Designing a minibinder against PagL

The target is lipid A 3-O-deacylase PagL from Permianibacter aggregans.

Target sequence: MSEICSRTALALLLTLIANSAKAFDSLALTVGNGMNDTLIQSGDISTAHIIGVDGFIESEFPKAIRFLKVDQTFINIHAASAQSRKDTEAYDQLELAAISALWRWRGETAFADAGIGLAYLSEQRFEEVKMGSKANFVLDFALGVQWSANLDISLRYRHYSNGYTESPNPGLDFLVLQTAFHF

Starting binder sequence: DDDELDEEEEEEELEALLSVLERTIEIQERYAESGNGDPEAFAAEVLAASFDYDRRMDAIYAEFAALRRR

In silico complex, binder last:
């Protein structure tokens, strides 16, 4: 039941993104793995993998921080599914959807991203990690390169937590690779 | 032993990850060569690659779970 609902939710989000493809400036595939205590305190989910799809809309709305001389700003919308390698029958899958403001700094071929947003989780628990809420914040940091005229590749660190608005708040960390196509 | 199985599983997981990235890049390059005519078809191909990767990961997990029960 929950596996079917998980795949259905991801498929619906990806289908919505596909039907709105002209509205997005970029579409991306994201794949990666869970982490333990890398940059921000988190639960240990290093036994999990994650896959997702992102849409980017270049937007002036996130330009609140003028003194940082940001080169680009985006609204990022993403959906993802995480699955545990652990041989348990419970809490081994987690789906999420998120919307973020993203700030990008660019060099000639390289770029760096920082972003913050809101995420909604399908469950309050994944593996041994108990989140206090399904509603969470997401922090997104990335380093990437322009691979070709229409394609960039990036390494991204994503942290999901409730910001101590609920207890417990162990956090979920993922390190992912992303390939983004620019229309 | 368990360490050897963990290493073997990680190698298969990395191979699957690199394979889906390669497939996605091929889809993106083919779409660019076509003149970017059909973004919905492009997104559908990426979706198909995502589901194939997810199935491959499920199969890897099942294989090694069975090996660990021995």
């Amino acid at each position: 039941m929950s596996e079917i609902c998980s795949r259905t939710a991801l498929a619906l989000l990806l289908t919505l993104i596909a039907n709105s493809a002209k509205a997005f400036d970029s579409l991306a595939l994201t794949v990666g793995n869970g982490m333990n205590d890398t940059l921000i305190q988190s639960g240990d989910i290093s036994t999990a993998h994650i896959i997702g799809v992102d849409g980017f809309i270049e937007s002036e709305f996130p330009k609140a921080i003028r003194f940082l001389k940001v080169d680009q700003t985006f609204i990022n919308i993403h959906a993802a599914s995480a699955q545990s390698r652990k041989d348990t029958e419970a809490y081994d899958q987690l789906e999420l959807a998120a919307i973020s403001a993203l700030w990008r700094w660019r060099g000639e071929t390289a770029f760096a991203d920082a972003g913050i947003g809101l995420a909604y989780l399908s469950e309050q628990r994944f593996e041994e990690v108990k989140m206090g809420s399904k509603a969470n914040f997401v922090l997104d940091f990335a380093l990437g390169v322009q691979w070709s005229a229409n394609l960039d590749i990036s390494l991204r660190y994503r942290h999901y937590s409730n910001g101590y608005t609920e207890s417990p708040n162990p956090g979920l960390d993922f390190l992912v690779l992303q390939t983004a196509f620019h229309f | 032993d368990d360490d050897e199985l963990d290493e073997e599983e990680e190698e298969e997981e990395l191979e699957a990850l690199l394979s889906v990235l390669e497939r996605t890049i091929e889809i993106q390059e083919r779409y660019a060569e076509s003149g970017n005519g059909d973004p919905e078809a492009f997104a559908a191909e990426v979706l198909a690659a995502s589901f194939d990767y997810d199935r491959r990961m499920d199969a890897i997990y099942a294989e090694f779970a069975a090996l660990r029960r021995r």

Every structure and outcome described here is a computed prediction, not a laboratory measurement.

What does Q28H/F42K/Y53W/A65D do to the starting binder? Prediction: it strongly destabilizes the complex. Originally Q28 hydrogen-bonds to target T179, F42 rests on target F181 and F183, and Y53 meets target I51. The variant cannot be placed reliably, so no single change can be blamed, and the starting design remains the running best.

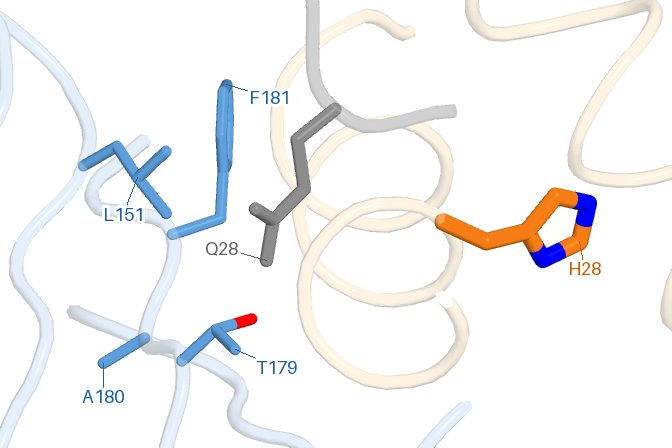
Q28H overlaid on the earlier pose near target L151, T179 and F181, with the old side chain gray, the new one orange and target residues blue. In every panel, a dashed line is a polar contact in that particular model; the description keeps to bonds found in a majority of the models.

How does S50A, in the second helix, fare? Prediction: the effect is strongly positive. Serine only grazes target L29, I51 and V53, whereas alanine settles against I51. Removing a hydroxyl from these greasy surroundings probably spares the cost of burying a polar group. This variant becomes the running best.

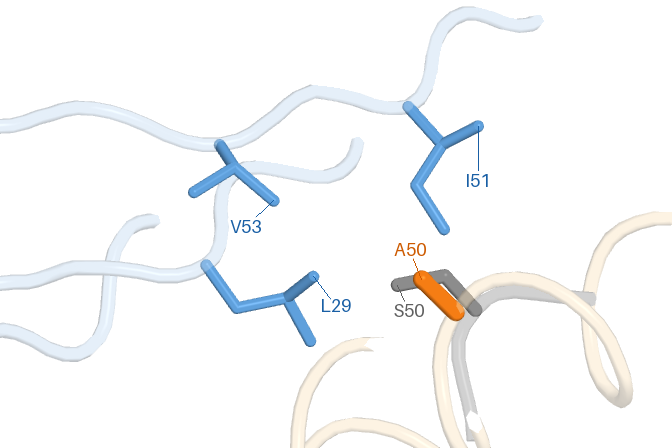
S50A beside target L29, I51 and V53.

What about V20L/A32M, in the first helix? Prediction: binding is greatly diminished. Binder V20 lies against target V31, and A32 against target F181. Larger side chains may crowd these spots, but with no dependable pose that remains a guess. Neither change is kept.

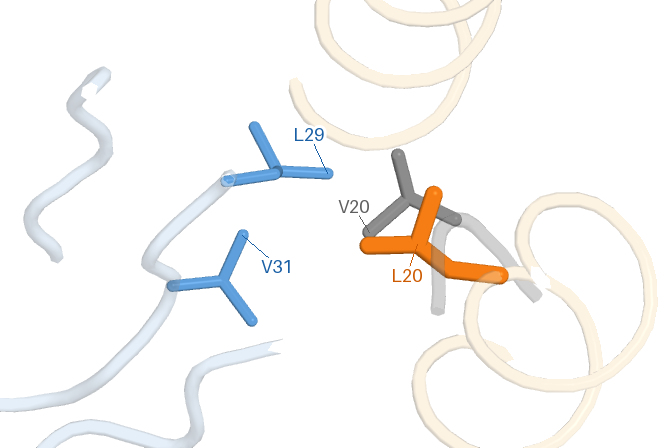
V20L beside target L29 and V31.

Where does E10R/I25S/L47I/A65S lead? Prediction: it is harmful. The serines give up the packing of I25 on target L151 and T179 and of A65 on target D87, while R10 finds no lasting partner. Binder I47 keeps target L14 and adds A18, so the lost packing seems the likelier cause. The variant is dropped.

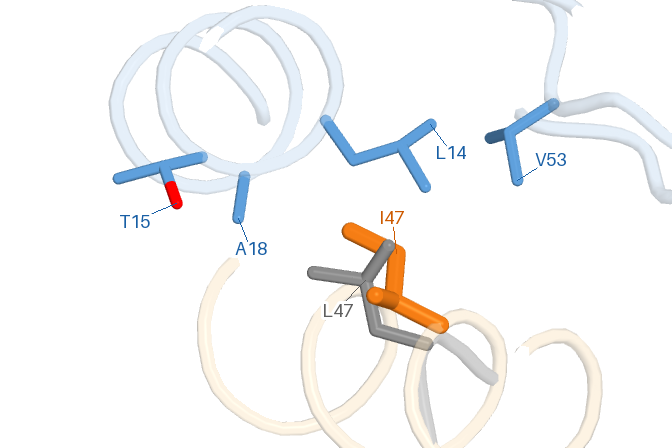
L47I among target L14, T15, A18 and V53.

What does V46I do alone? Prediction: it destabilizes the complex. Either side chain merely brushes target L29, so the local contacts explain little. Elsewhere, binder L21 loses target V31 and L177, and I25 loses target T179, suggesting a shift of the first helix. Valine stays.

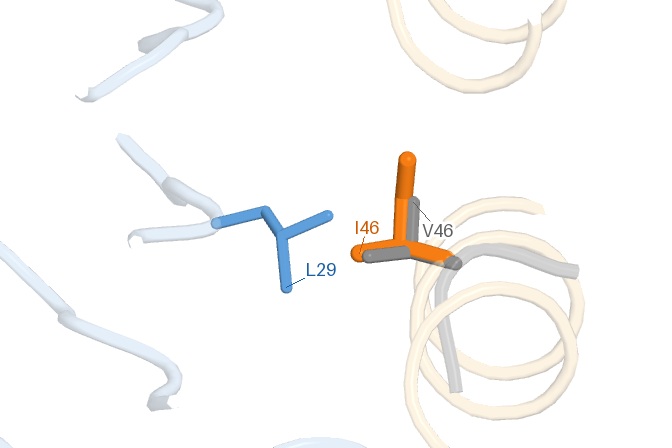
V46I next to target L29.

And Q28A? Prediction: the effect is negative. Glutamine packs on target L151, T179 and F181 while hydrogen-bonding to the side chain and backbone of T179. Alanine still touches L151 and F181 but cannot make those bonds, which probably anchor the helix to this strand. Glutamine is retained.

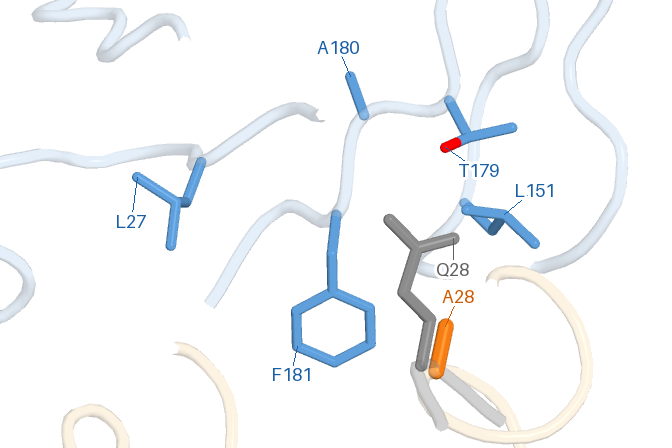
Q28A near target L151, T179 and F181.

How does L17Q/Y61K compare? Prediction: it greatly boosts binding. Binder Q17 preserves leucine's contact with target V31 and adds hydrogen bonds to target N33 and the G32 backbone. Binder K61 trades tyrosine's contacts with target H49 and Q83 through R85 for a salt bridge to D92 and a hydrogen bond to the S84 backbone. Either change could drive the gain, and both enter the running best.

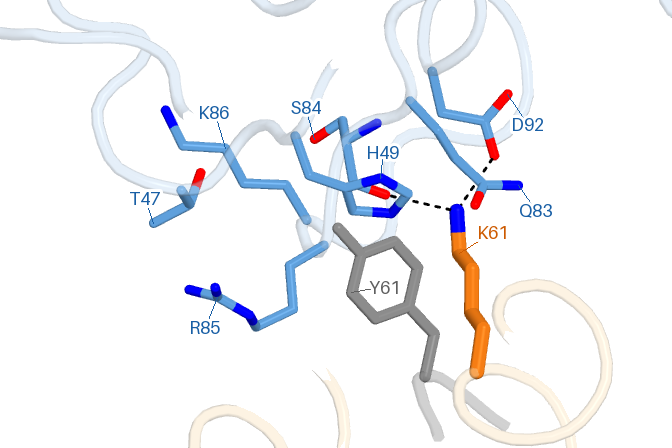
Y61K among target H49, Q83, S84, R85 and D92.

What follows from Q17L/L21F/T24S/F51V? Prediction: binding is diminished. Leucine at 17 forfeits the hydrogen bonds to target G32 and N33, and V51 no longer reaches target A11. Binder F21 leaves target V31 for I153 and T179, and S24 hydrogen-bonds to T179, but these gains apparently fall short. The running best stands.

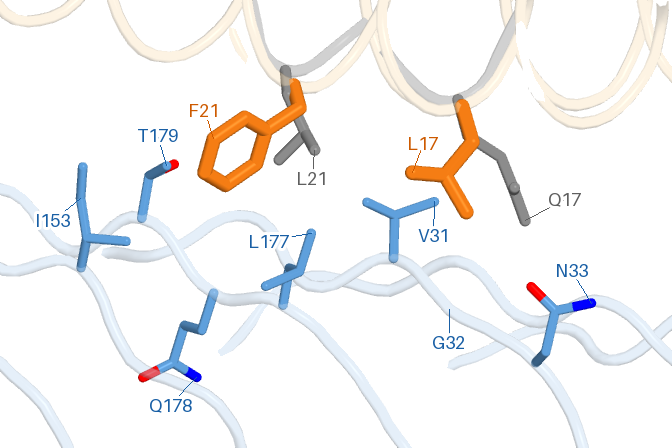
Q17L and L21F near target V31, G32, N33, I153 and L177.

What happens with A32E/V46I? Prediction: it is harmless, leaving things about level. Binder E32 adds hydrogen bonds to target S148 and the backbone of A149 and N150, and I46 touches target L29 as valine does. Meanwhile, binder T24 loses target L29 and T179. Gains and losses may cancel, and the pair is not adopted.

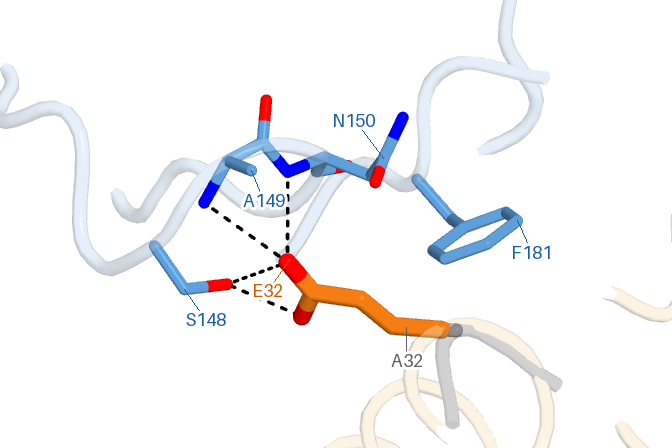
A32E beside target S148, A149, N150 and F181.

How does Q28D/P39Q/E40R/A43Q turn out? Prediction: the effect is strongly negative. The shorter D28 bonds to target S148 instead of T179, and Q39 loses proline's packing on target A21 and K22. Binder R40 and Q43 gain hydrogen bonds to target N19 and the A18 backbone, respectively. Losing the T179 anchor plausibly contributes, though it is not isolated here. Nothing carries forward.

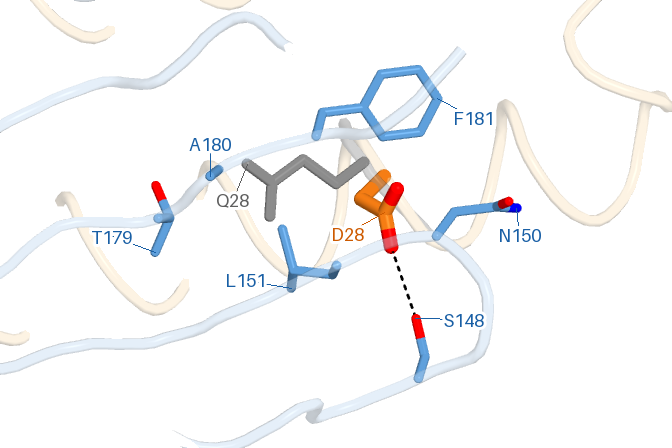
Q28D near target S148, L151, T179 and F181.

What of L47A/A50Q? Prediction: the pair is harmful. Binder A47 still touches target L14, while Q50 reaches target L10, L14 and I51. That puts a polar amide among hydrophobic residues, perhaps the same drawback serine has at 50, although shrinking residue 47 may also matter. Both are discarded.

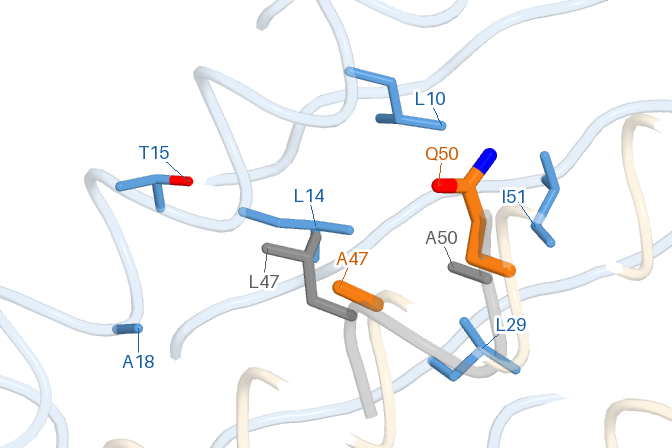
A50Q and L47A near target L10, L14 and I51.

What does G37R/E40Q/L47I/D54L bring? Prediction: it stabilizes the complex. In the binder's loop, R37 hydrogen-bonds to target N150 and lies on F181 and F183, where glycine had no stable contact. Binder Q40 swaps packing on target K22 for a bond to the N19 backbone, and I47 keeps target L14. Binder L54 exchanges a salt bridge with target R7 for packing on R7 and I51. The credit cannot be divided, and the whole set joins the running best.

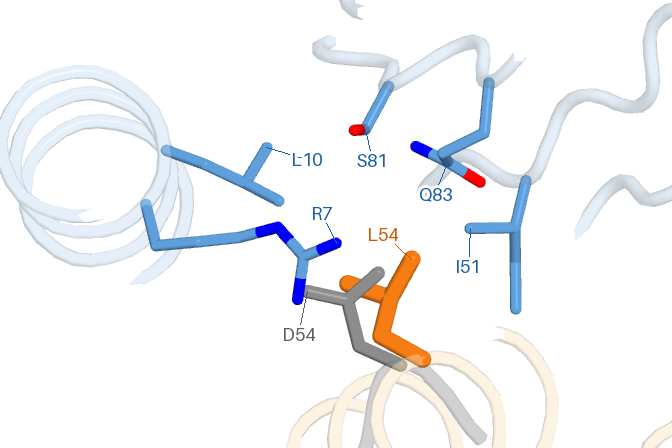
D54L among target R7, L10 and I51.

How does E13D/Y53K/D58N/R68K perform? Prediction: it sharply diminishes binding. Binder K53 keeps target I51 but loses tyrosine's packing on V31 and hydrogen bond to H49. Neutral N58 cannot form the salt bridge to target R7. These look like the costly changes, since D13 still pairs with target R85 and residue 68 has no steady partner either way. The variant is set aside.

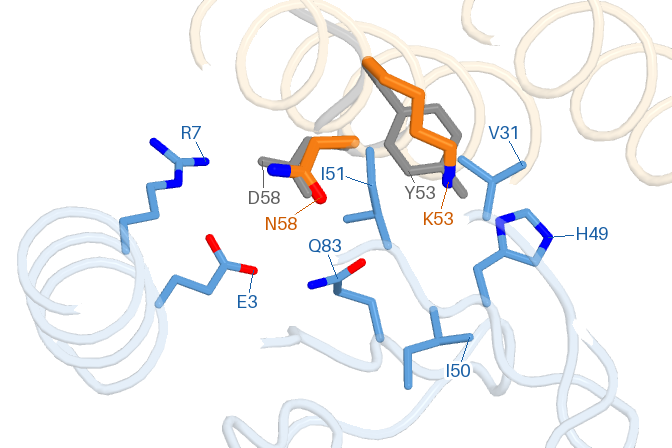
Y53K and D58N near target R7, V31, H49 and I51.

And E10K/E13N/I47F/L54I? Prediction: the effect is roughly neutral. Salt bridges from binder positions 10 and 13 to target R85 disappear, and K10 brings a like charge close to it. However, F47 spreads over target L14, I17, A18 and V53, while I54 keeps target R7 and I51. Extra packing may offset the poorer charge pairing. The running best is unchanged.

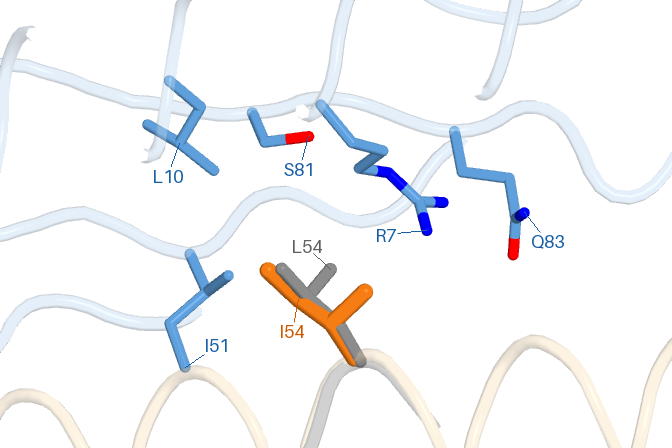
L54I among target R7, L10 and I51.

What comes of E13L/Q28F? Prediction: the complex is destabilized. Binder L13 touches target H49 but abandons the R85 salt bridge. Binder F28 covers target L151, T179, A180 and F181, yet its ring cannot replace glutamine's hydrogen bonds. Packing seems a poor substitute for these polar contacts, and neither change is taken up.

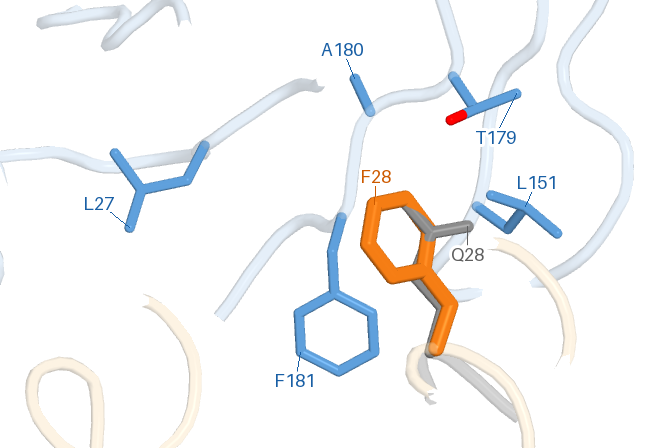
Q28F against target L151, T179, A180 and F181.

What is the effect of E9S/L21F/Y53K/K61Y? Prediction: it is very harmful. Binder S9 loses the salt bridge to target R85, Y61 loses the one to target D92, and K53 again surrenders target V31 and H49. Broader packing by F21, reaching target I153 and T179, apparently cannot compensate. The running best holds.

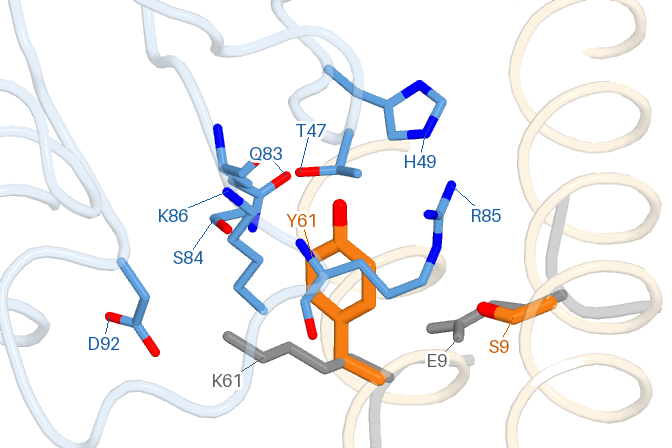
K61Y and E9S near target S84, R85, K86 and D92.

The best design overall carries L17Q/G37R/E40Q/L47I/S50A/D54L/Y61K and is predicted to bind far better than the starting binder.

Final binder sequence: DDDELDEEEEEEELEAQLSVLERTIEIQERYAESGNRDPQAFAAEVIAAAFDYLRRMDAIKAEFAALRRR

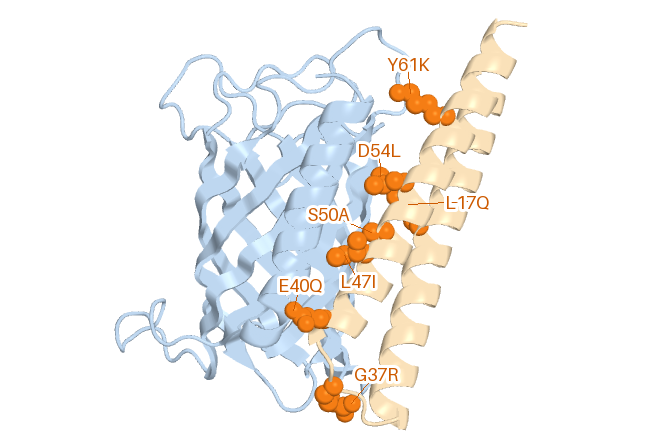
The final complex, with the target pale blue, the binder pale orange and side chains that differ from the start as orange spheres.

What, then, does this target want? The predictions favor a hydrophobic center, with binder V20, L21, A50 and Y53 against the strands carrying target L29, V31, I51 and L177. Binder F42 covers target F181 and F183, while hydrophobic residues at 47 and 51 meet the target's helix around L14. Position 50 does best small and nonpolar.

Around that center, they favor well-placed polar groups: binder Q28 for target T179, Q17 for target G32 and N33, and R37 for target N150. Charges pair at the edge, with binder E9, E10 and E13 facing target R85, D58 facing target R7, and K61 facing target D92. Support for Q28 and A50 comes from single changes, while the rest is inferred from grouped changes and modelled contacts.

The predictions argue against replacing Q28, putting a polar residue at 50, or, less certainly, replacing Y53. They also give no reason to enlarge V20, L21 or V46, since a bigger side chain can cost contacts elsewhere.